Scientist: How does the starting design, a 74-residue minibinder, sit on its target, a YdhG-like domain-containing protein from Bacillota?

Target: MEQHIETYIKECPLEVQARLIEVHTLIEAIAKDATQCISWGMPTFKMGENLVHYAHNKHHLGLYPGSEAIVFFEDRLNDYKHSKGAIQFPYAKELPVQLIQDIVHYRVESVTANKKAR

Starting design: NRRRRRRFRRRQRRVQREVRDARREAEAAGLQKAANALQRAYFHLQQVENEDDLEVIEDSINDLLEEVMEAAAQ

Predicted structure:
Amino acid sequence: MEQHIETYIKECPLEVQARLIEVHTLIEAIAKDATQCISWGMPTFKMGENLVHYAHNKHHLGLYPGSEAIVFFEDRLNDYKHSKGAIQFPYAKELPVQLIQDIVHYRVESVTANKKAR
Amino acid sequence: NRRRRRRFRRRQRRVQREVRDARREAEAAGLQKAANALQRAYFHLQQVENEDDLEVIEDSINDLLEEVMEAAAQ
């Protein structure tokens, strides 16, 4: 885990730190070649371009996988509040591990394909 | 892509004004944590250079905007 992301998580409320570490670990395991940083005040994974951000919010974890991913996964997001660029995972609900993994896999494949097309 | 860049800058300026206004409302309501977060978002919006990052920042502040509007409605 990148040092600035570790600091970000430690500054969050103690009760949500485990959830943030869980999400970070899920993304890291899939995006093994991604660099990690803080971008726009949020933990960020990059593979030449921004792959995904996540952030603590008062009552939920926000995931920011890019608008293309949100469109692609729309049929699986009915239980979650979402916008054009963000998905909300309430702390009160169990984390949908497989859904998050599938979204990250899609983003890694999409970013990789765009690099080859260039 | 002069047209795309012009559209981006119009949206950027509009979102910046909305954030500034929300920050002022948050301050007036005594919501200093929300006001501080909106000020940071305003700073990020000044630095954004593409539509994808603008969308991320805009979506990340929707929760703050909802919080401010809920407090103001009470």

Colleague: Binder His44 and Gln47 in helix 2, loop residue Val48, and Asp53 and Ile57 in helix 3 gather around target Trp40. Helix 3 also lies across the target's strand residues Met42, His53, His60 and Tyr64. All structures and binding changes here are computed predictions, not measurements. Each design modifies the incumbent, the best so far, and is compared with it.

Scientist: What does E55D do? That helix 3 glutamate rests against target Lys84.

Colleague: Predicted affinity rises, and this becomes the incumbent. The shorter aspartate keeps the charge and touches the same lysine, so the contacts don't explain the gain.

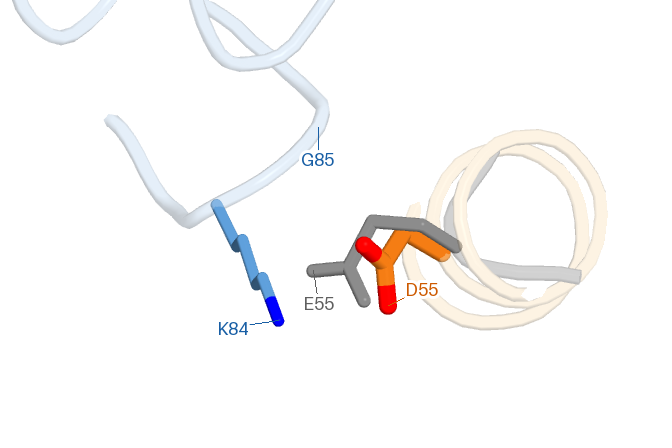
E55D beside target Lys84 and Gly85, with the old side chain gray, the new one orange and target residues blue. In every panel, a dashed line is a polar contact in that particular model; only those that persist from model to model count as bonds in the text.

Scientist: And V56M with S60R? The valine touches target His53 and Tyr64, the serine target Met42 and Tyr64.

Colleague: A large predicted loss, with no reliable placement of the binder. Longer side chains may crowd the target's strands, but neither mutation is isolated.

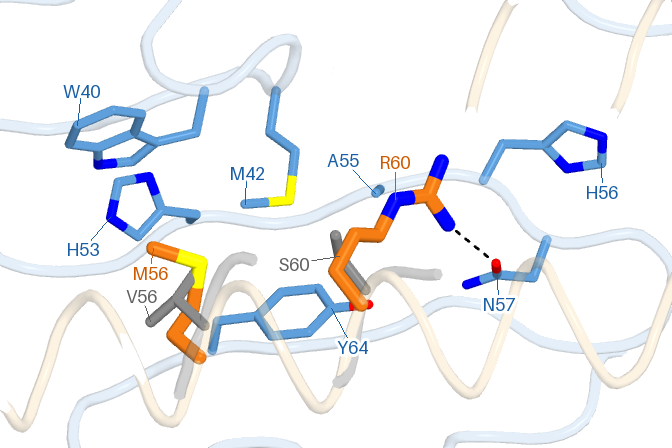
V56M and S60R near target Met42, His53 and Tyr64.

Scientist: E66P replaces a helix 3 glutamate salt-bridged to target Lys81. What follows?

Colleague: Predicted affinity falls sharply, and the pose becomes uncertain. Proline removes the charge pair and lacks a backbone amide hydrogen, so it may also disturb the helix.

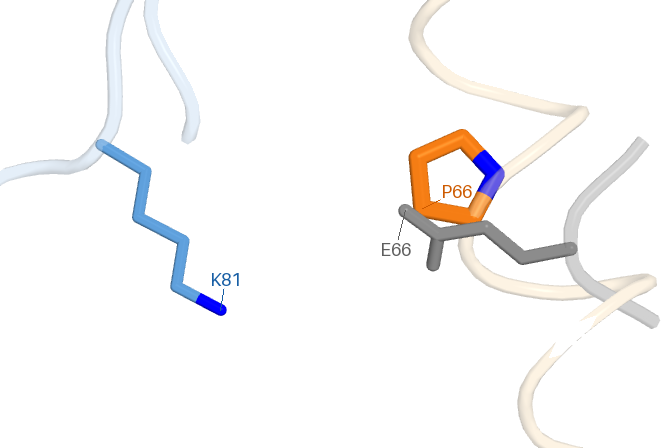
E66P beside target Lys81.

Scientist: What about V56K with D59Y? The valine meets target His53 and Tyr64. The helix 3 aspartate hydrogen-bonds to target Ser83 and the Gly85 backbone, and touches Ala86.

Colleague: The pair is predicted to weaken binding greatly. No dependable complex emerges. Burying lysine's charge or losing aspartate's hydrogen bonds could be responsible.

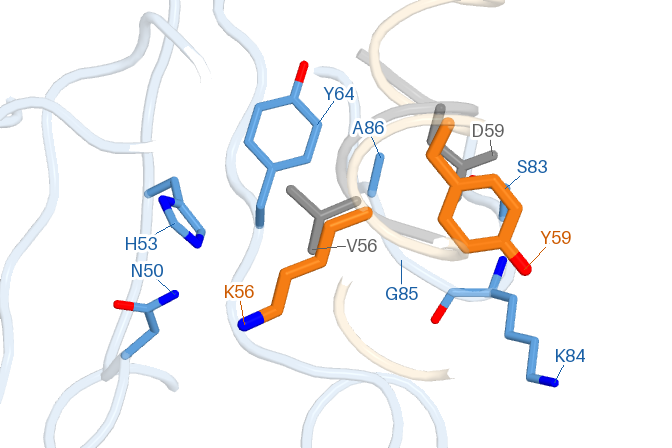
V56K and D59Y laid onto the earlier pose, near target His53, Tyr64, Ser83 and Gly85.

Scientist: And D53W with V56I? The aspartate lies against target Trp40, the valine against target His53 and Tyr64.

Colleague: Predicted affinity drops steeply, leaving the contacts unclear. Both mutations add bulk, and either might exceed the available room.

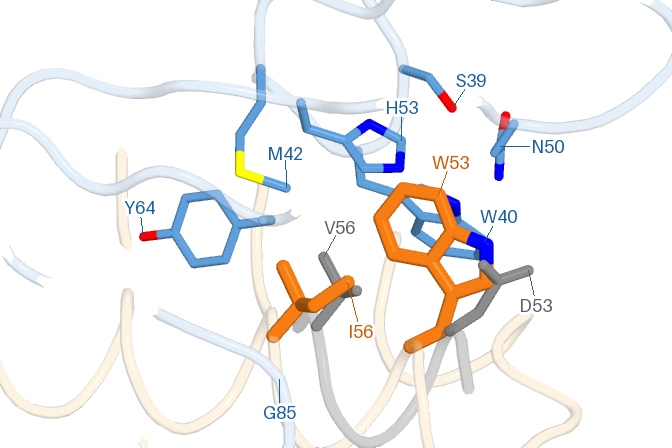
D53W and V56I near target Trp40, His53 and Tyr64.

Scientist: What does D59I do alone, where aspartate bonds to target Ser83 and Gly85?

Colleague: It is predicted to diminish binding severely, and the binder has no convincing position. Isoleucine's side chain cannot hydrogen-bond, which suggests that polar contacts matter here.

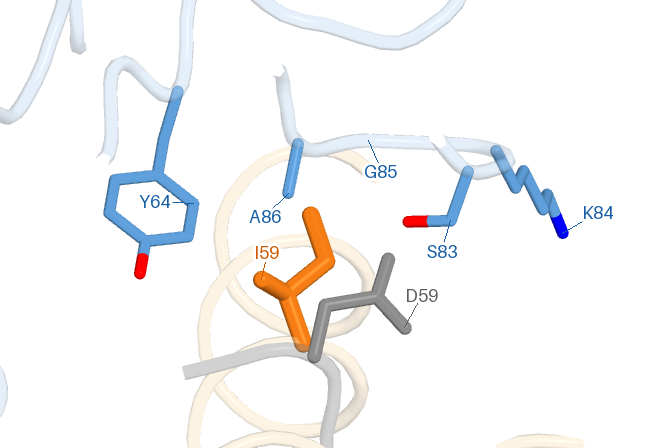
D59I beside target Ser83, Gly85 and Ala86.

Scientist: How about I57F with D59W? The isoleucine touches target Trp40, and the aspartate holds that same target loop.

Colleague: The predicted loss is large and the arrangement unresolved. Replacing the aspartate may suffice to explain it, so phenylalanine's effect is unknown.

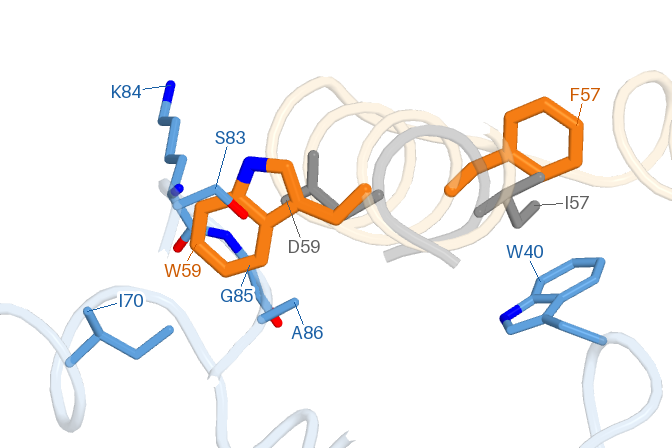
I57F and D59W laid onto the earlier pose, near target Trp40, Ser83 and Gly85.

Scientist: D55Q and E66F change the partners of target Lys84 and Lys81, respectively. What happens?

Colleague: Predicted affinity falls far, with no trustworthy pose. Two negative charges beside lysines disappear. The broken salt bridge is a plausible cause, though not isolated.

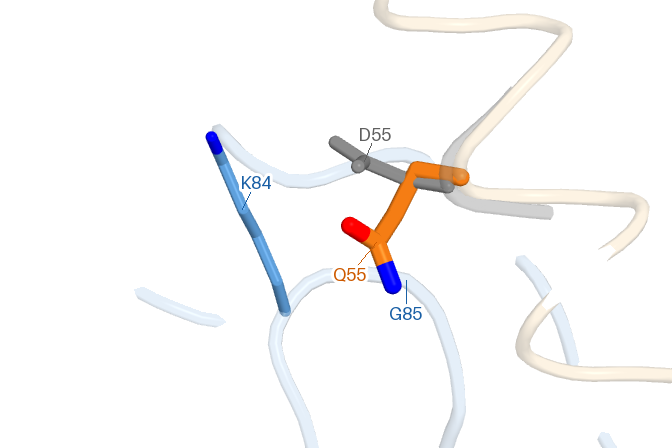
D55Q laid onto the earlier pose, beside target Lys84 and Gly85.

Scientist: And Q47M with D52N? The glutamine leans on target Trp40, while the helix 3 aspartate grazes target Ser67.

Colleague: Together they are predicted to weaken binding markedly. The docking is uncertain, so contacts cannot tell us which mutation matters.

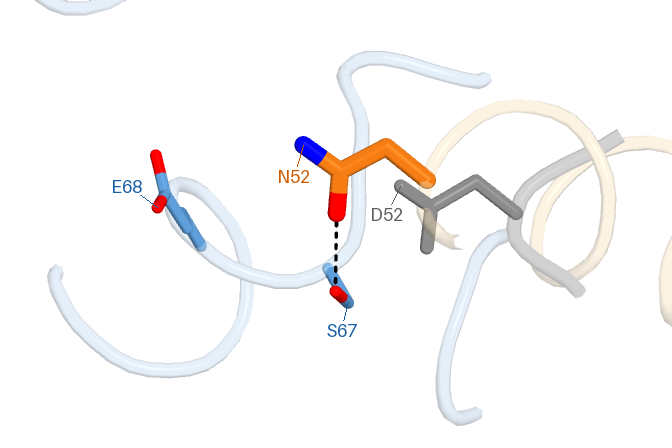
D52N near target Ser67 and Glu68.

Scientist: What about D53L alone, at the aspartate against target Trp40?

Colleague: It brings a large predicted loss and no settled pose. Although leucine often suits an aromatic neighbor, this position may need polarity. Aspartate can also stabilize the beginning of a helix.

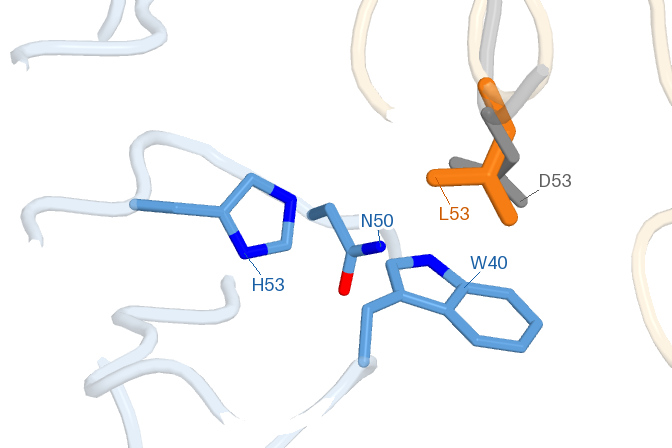
D53L laid onto the earlier pose, near target Trp40, Asn50 and His53.

Scientist: And D55F, at the aspartate against target Lys84?

Colleague: That is predicted to strengthen binding, and it is carried forward. Phenylalanine touches target Ser67 as well as Lys84, perhaps using the lysine's hydrocarbon stem. Binder Asp52 gains a hydrogen bond to the Ser67 backbone, and binder Val56 reaches target Met42. These apparently outweigh binder Arg11 approaching the like-charged Lys84, binder Ser60 leaving Met42, and binder Asp63 losing its bond to target His60.

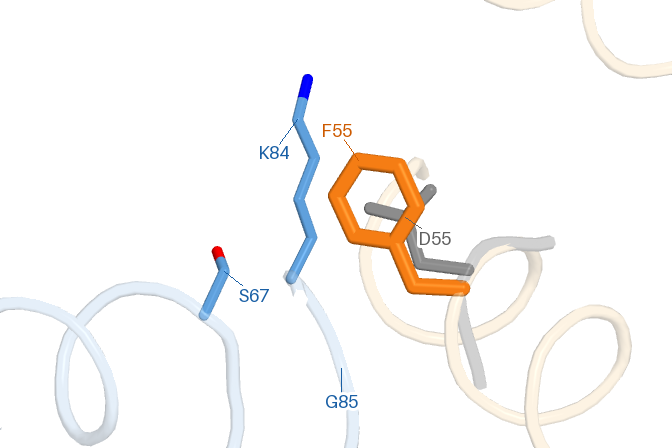
D55F beside target Ser67, Lys84 and Gly85.

Scientist: What does V56Y do, now that the valine touches target Met42, His53 and Tyr64?

Colleague: Predicted affinity plunges, and no clear interface remains. Tyrosine is probably too large for this spot against the strands.

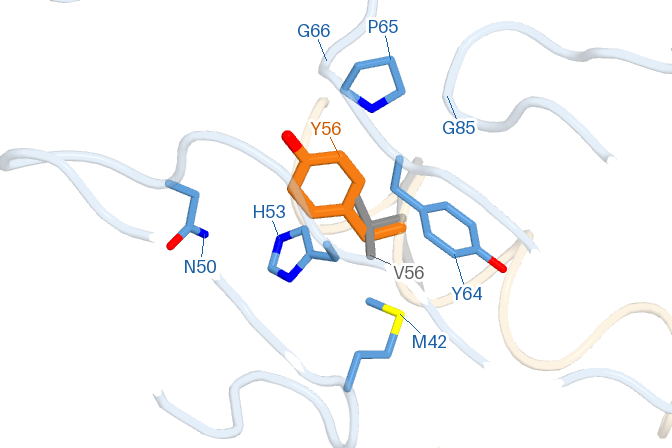
V56Y among target Met42, His53 and Tyr64.

Scientist: And V56P with S60R? The valine has those same three partners, and the serine touches target Tyr64.

Colleague: A predicted gain, so both join the incumbent. Proline keeps all three partners, while arginine only brushes target His56 and Asn57. Binder Asp59 trades its bond to target Ser83 for bonds to target His60 and Tyr64. Binder Phe55 shifts from target Ser67 to Gly85, and binder Asp53 loses a bond to target Trp40.

Since S60R also accompanied V56M, compactness at 56 may be the difference, although Phe55 was absent then. Proline is also easier to accommodate near a helix's start.

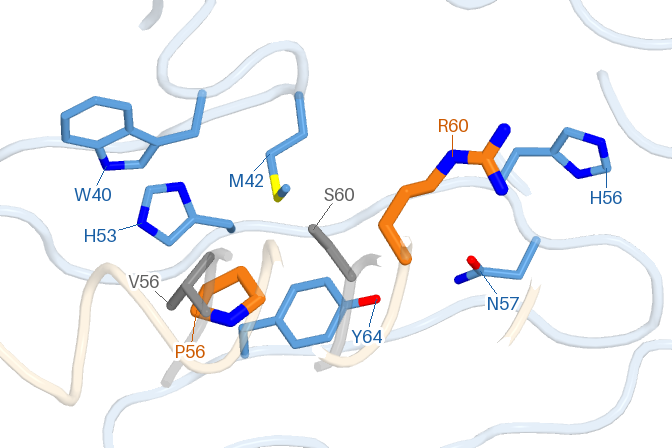
V56P and S60R near target Met42, His53, His56, Asn57 and Tyr64.

Scientist: How about V48L, in the binder loop touching target Trp40?

Colleague: It is predicted to diminish binding greatly. Leucine still touches Trp40, but binder Pro56 loses target His53. The extra carbon may nudge the binder, though the contacts hardly explain so large an effect.

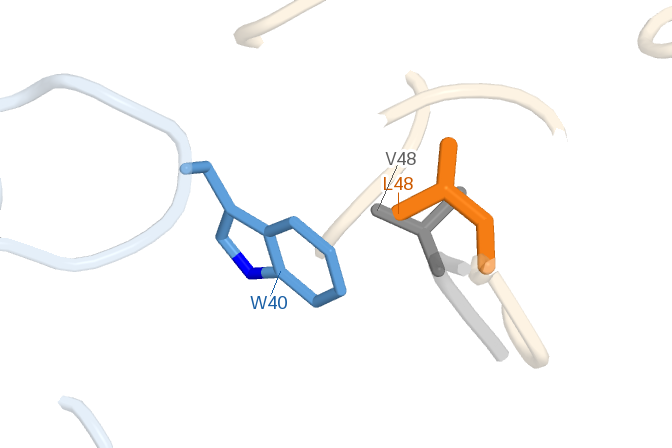
V48L beside target Trp40.

Scientist: And H44M with F55T? The histidine rests on target Trp40, the phenylalanine on target Lys84 and Gly85.

Colleague: Predicted affinity falls heavily, and the binder's position is doubtful. Two rings are removed, and either might supply important packing.

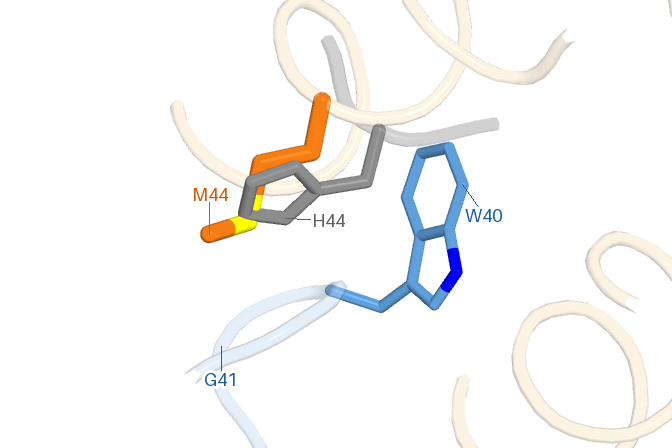
H44M beside target Trp40 and Gly41.

Scientist: What about H44Q with F55V, at those same contacts?

Colleague: Again a large predicted loss, without a credible pose. Glutamine keeps polarity and valine keeps hydrophobicity, so ring shape may matter at one or both positions.

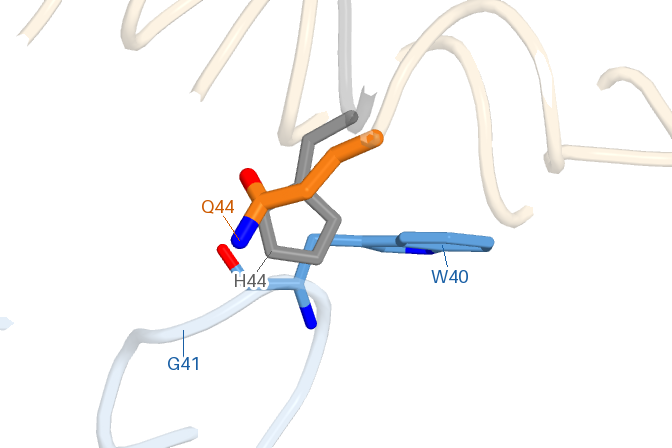
H44Q beside target Trp40 and Gly41.

Scientist: And H44I with D53S? Both original residues touch target Trp40, and the aspartate now hydrogen-bonds to target Asn50.

Colleague: Binding is predicted to weaken drastically, with no well-defined complex. Either mutation could disrupt the cluster around Trp40, and serine may not reach Asn50.

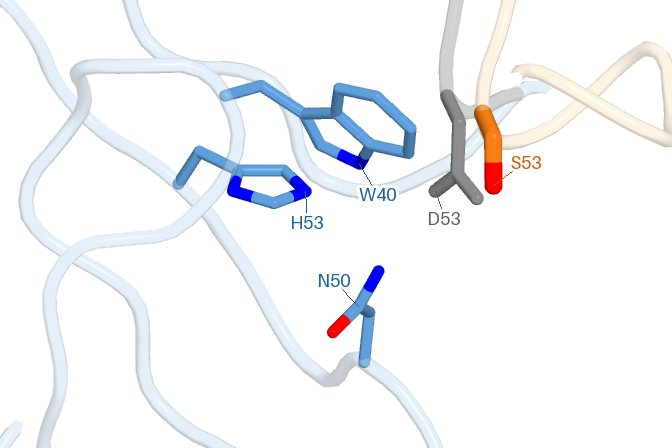
D53S near target Trp40, Asn50 and His53.

Scientist: What about D21R with D63N? Binder Asp21 in helix 1 has no lasting target contact. Binder Asp63 in helix 3 touches target Asn57 and Lys58, bonding to the latter's backbone.

Colleague: The pair is predicted to boost binding, and both are kept. The arginine finds no steady partner, while the asparagine hydrogen-bonds to target Asn57, His60 and Gln88. Binder Arg60 also bonds to Asn57, binder Glu67 meets target Lys58, and binder Phe55 regains target Ser67. Meanwhile, binder Asp59 gives up bonds to His60 and Gln88, and binder Pro56 leaves target His53. An amide both donates and accepts hydrogen bonds, which probably suits this polar patch, but D21R may contribute too.

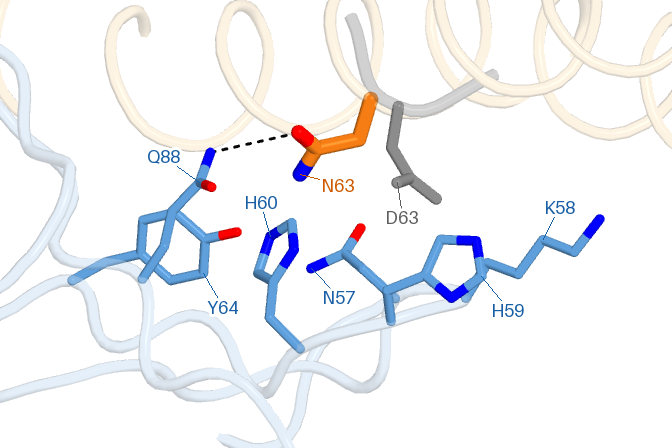
D63N among target Asn57, Lys58, His60 and Gln88.

Scientist: Which design is best overall?

Colleague: This incumbent, which carries D21R, E55F, V56P, S60R and D63N. It shows a large predicted gain over the start, and its interface is modelled with confidence.

Final design: NRRRRRRFRRRQRRVQREVRRARREAEAAGLQKAANALQRAYFHLQQVENEDDLFPIEDRINNLLEEVMEAAAQ

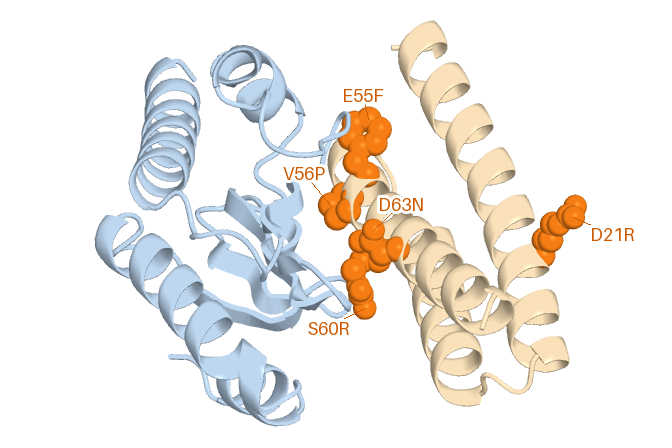
The final complex, with the target pale blue, the binder pale orange and side chains that differ from the start as orange spheres.

Scientist: So what does this target want from a binder?

Colleague: The predictions favor surrounding target Trp40 with binder His44, Gln47, Val48, Asp53 and Ile57. Along binder helix 3, they favor an aromatic ring at 55 against target Lys84 and a compact residue at 56 against target Met42 and Tyr64.

Polar groups do the rest. Binder Asp52 and Asp59 bond to target Ser67 and Tyr64, respectively, and binder Arg60 and Asn63 engage the patch around target Asn57. Binder Glu66 and Glu70 form salt bridges with target Lys81 and Lys58, though position 70 is never varied.

Single mutations argue against leucine at 48 or 53, tyrosine at 56, isoleucine at 59 and proline at 66. Preferences at 44, 47, 52, 57, 60 and 63 are less certain, because those positions change only in pairs.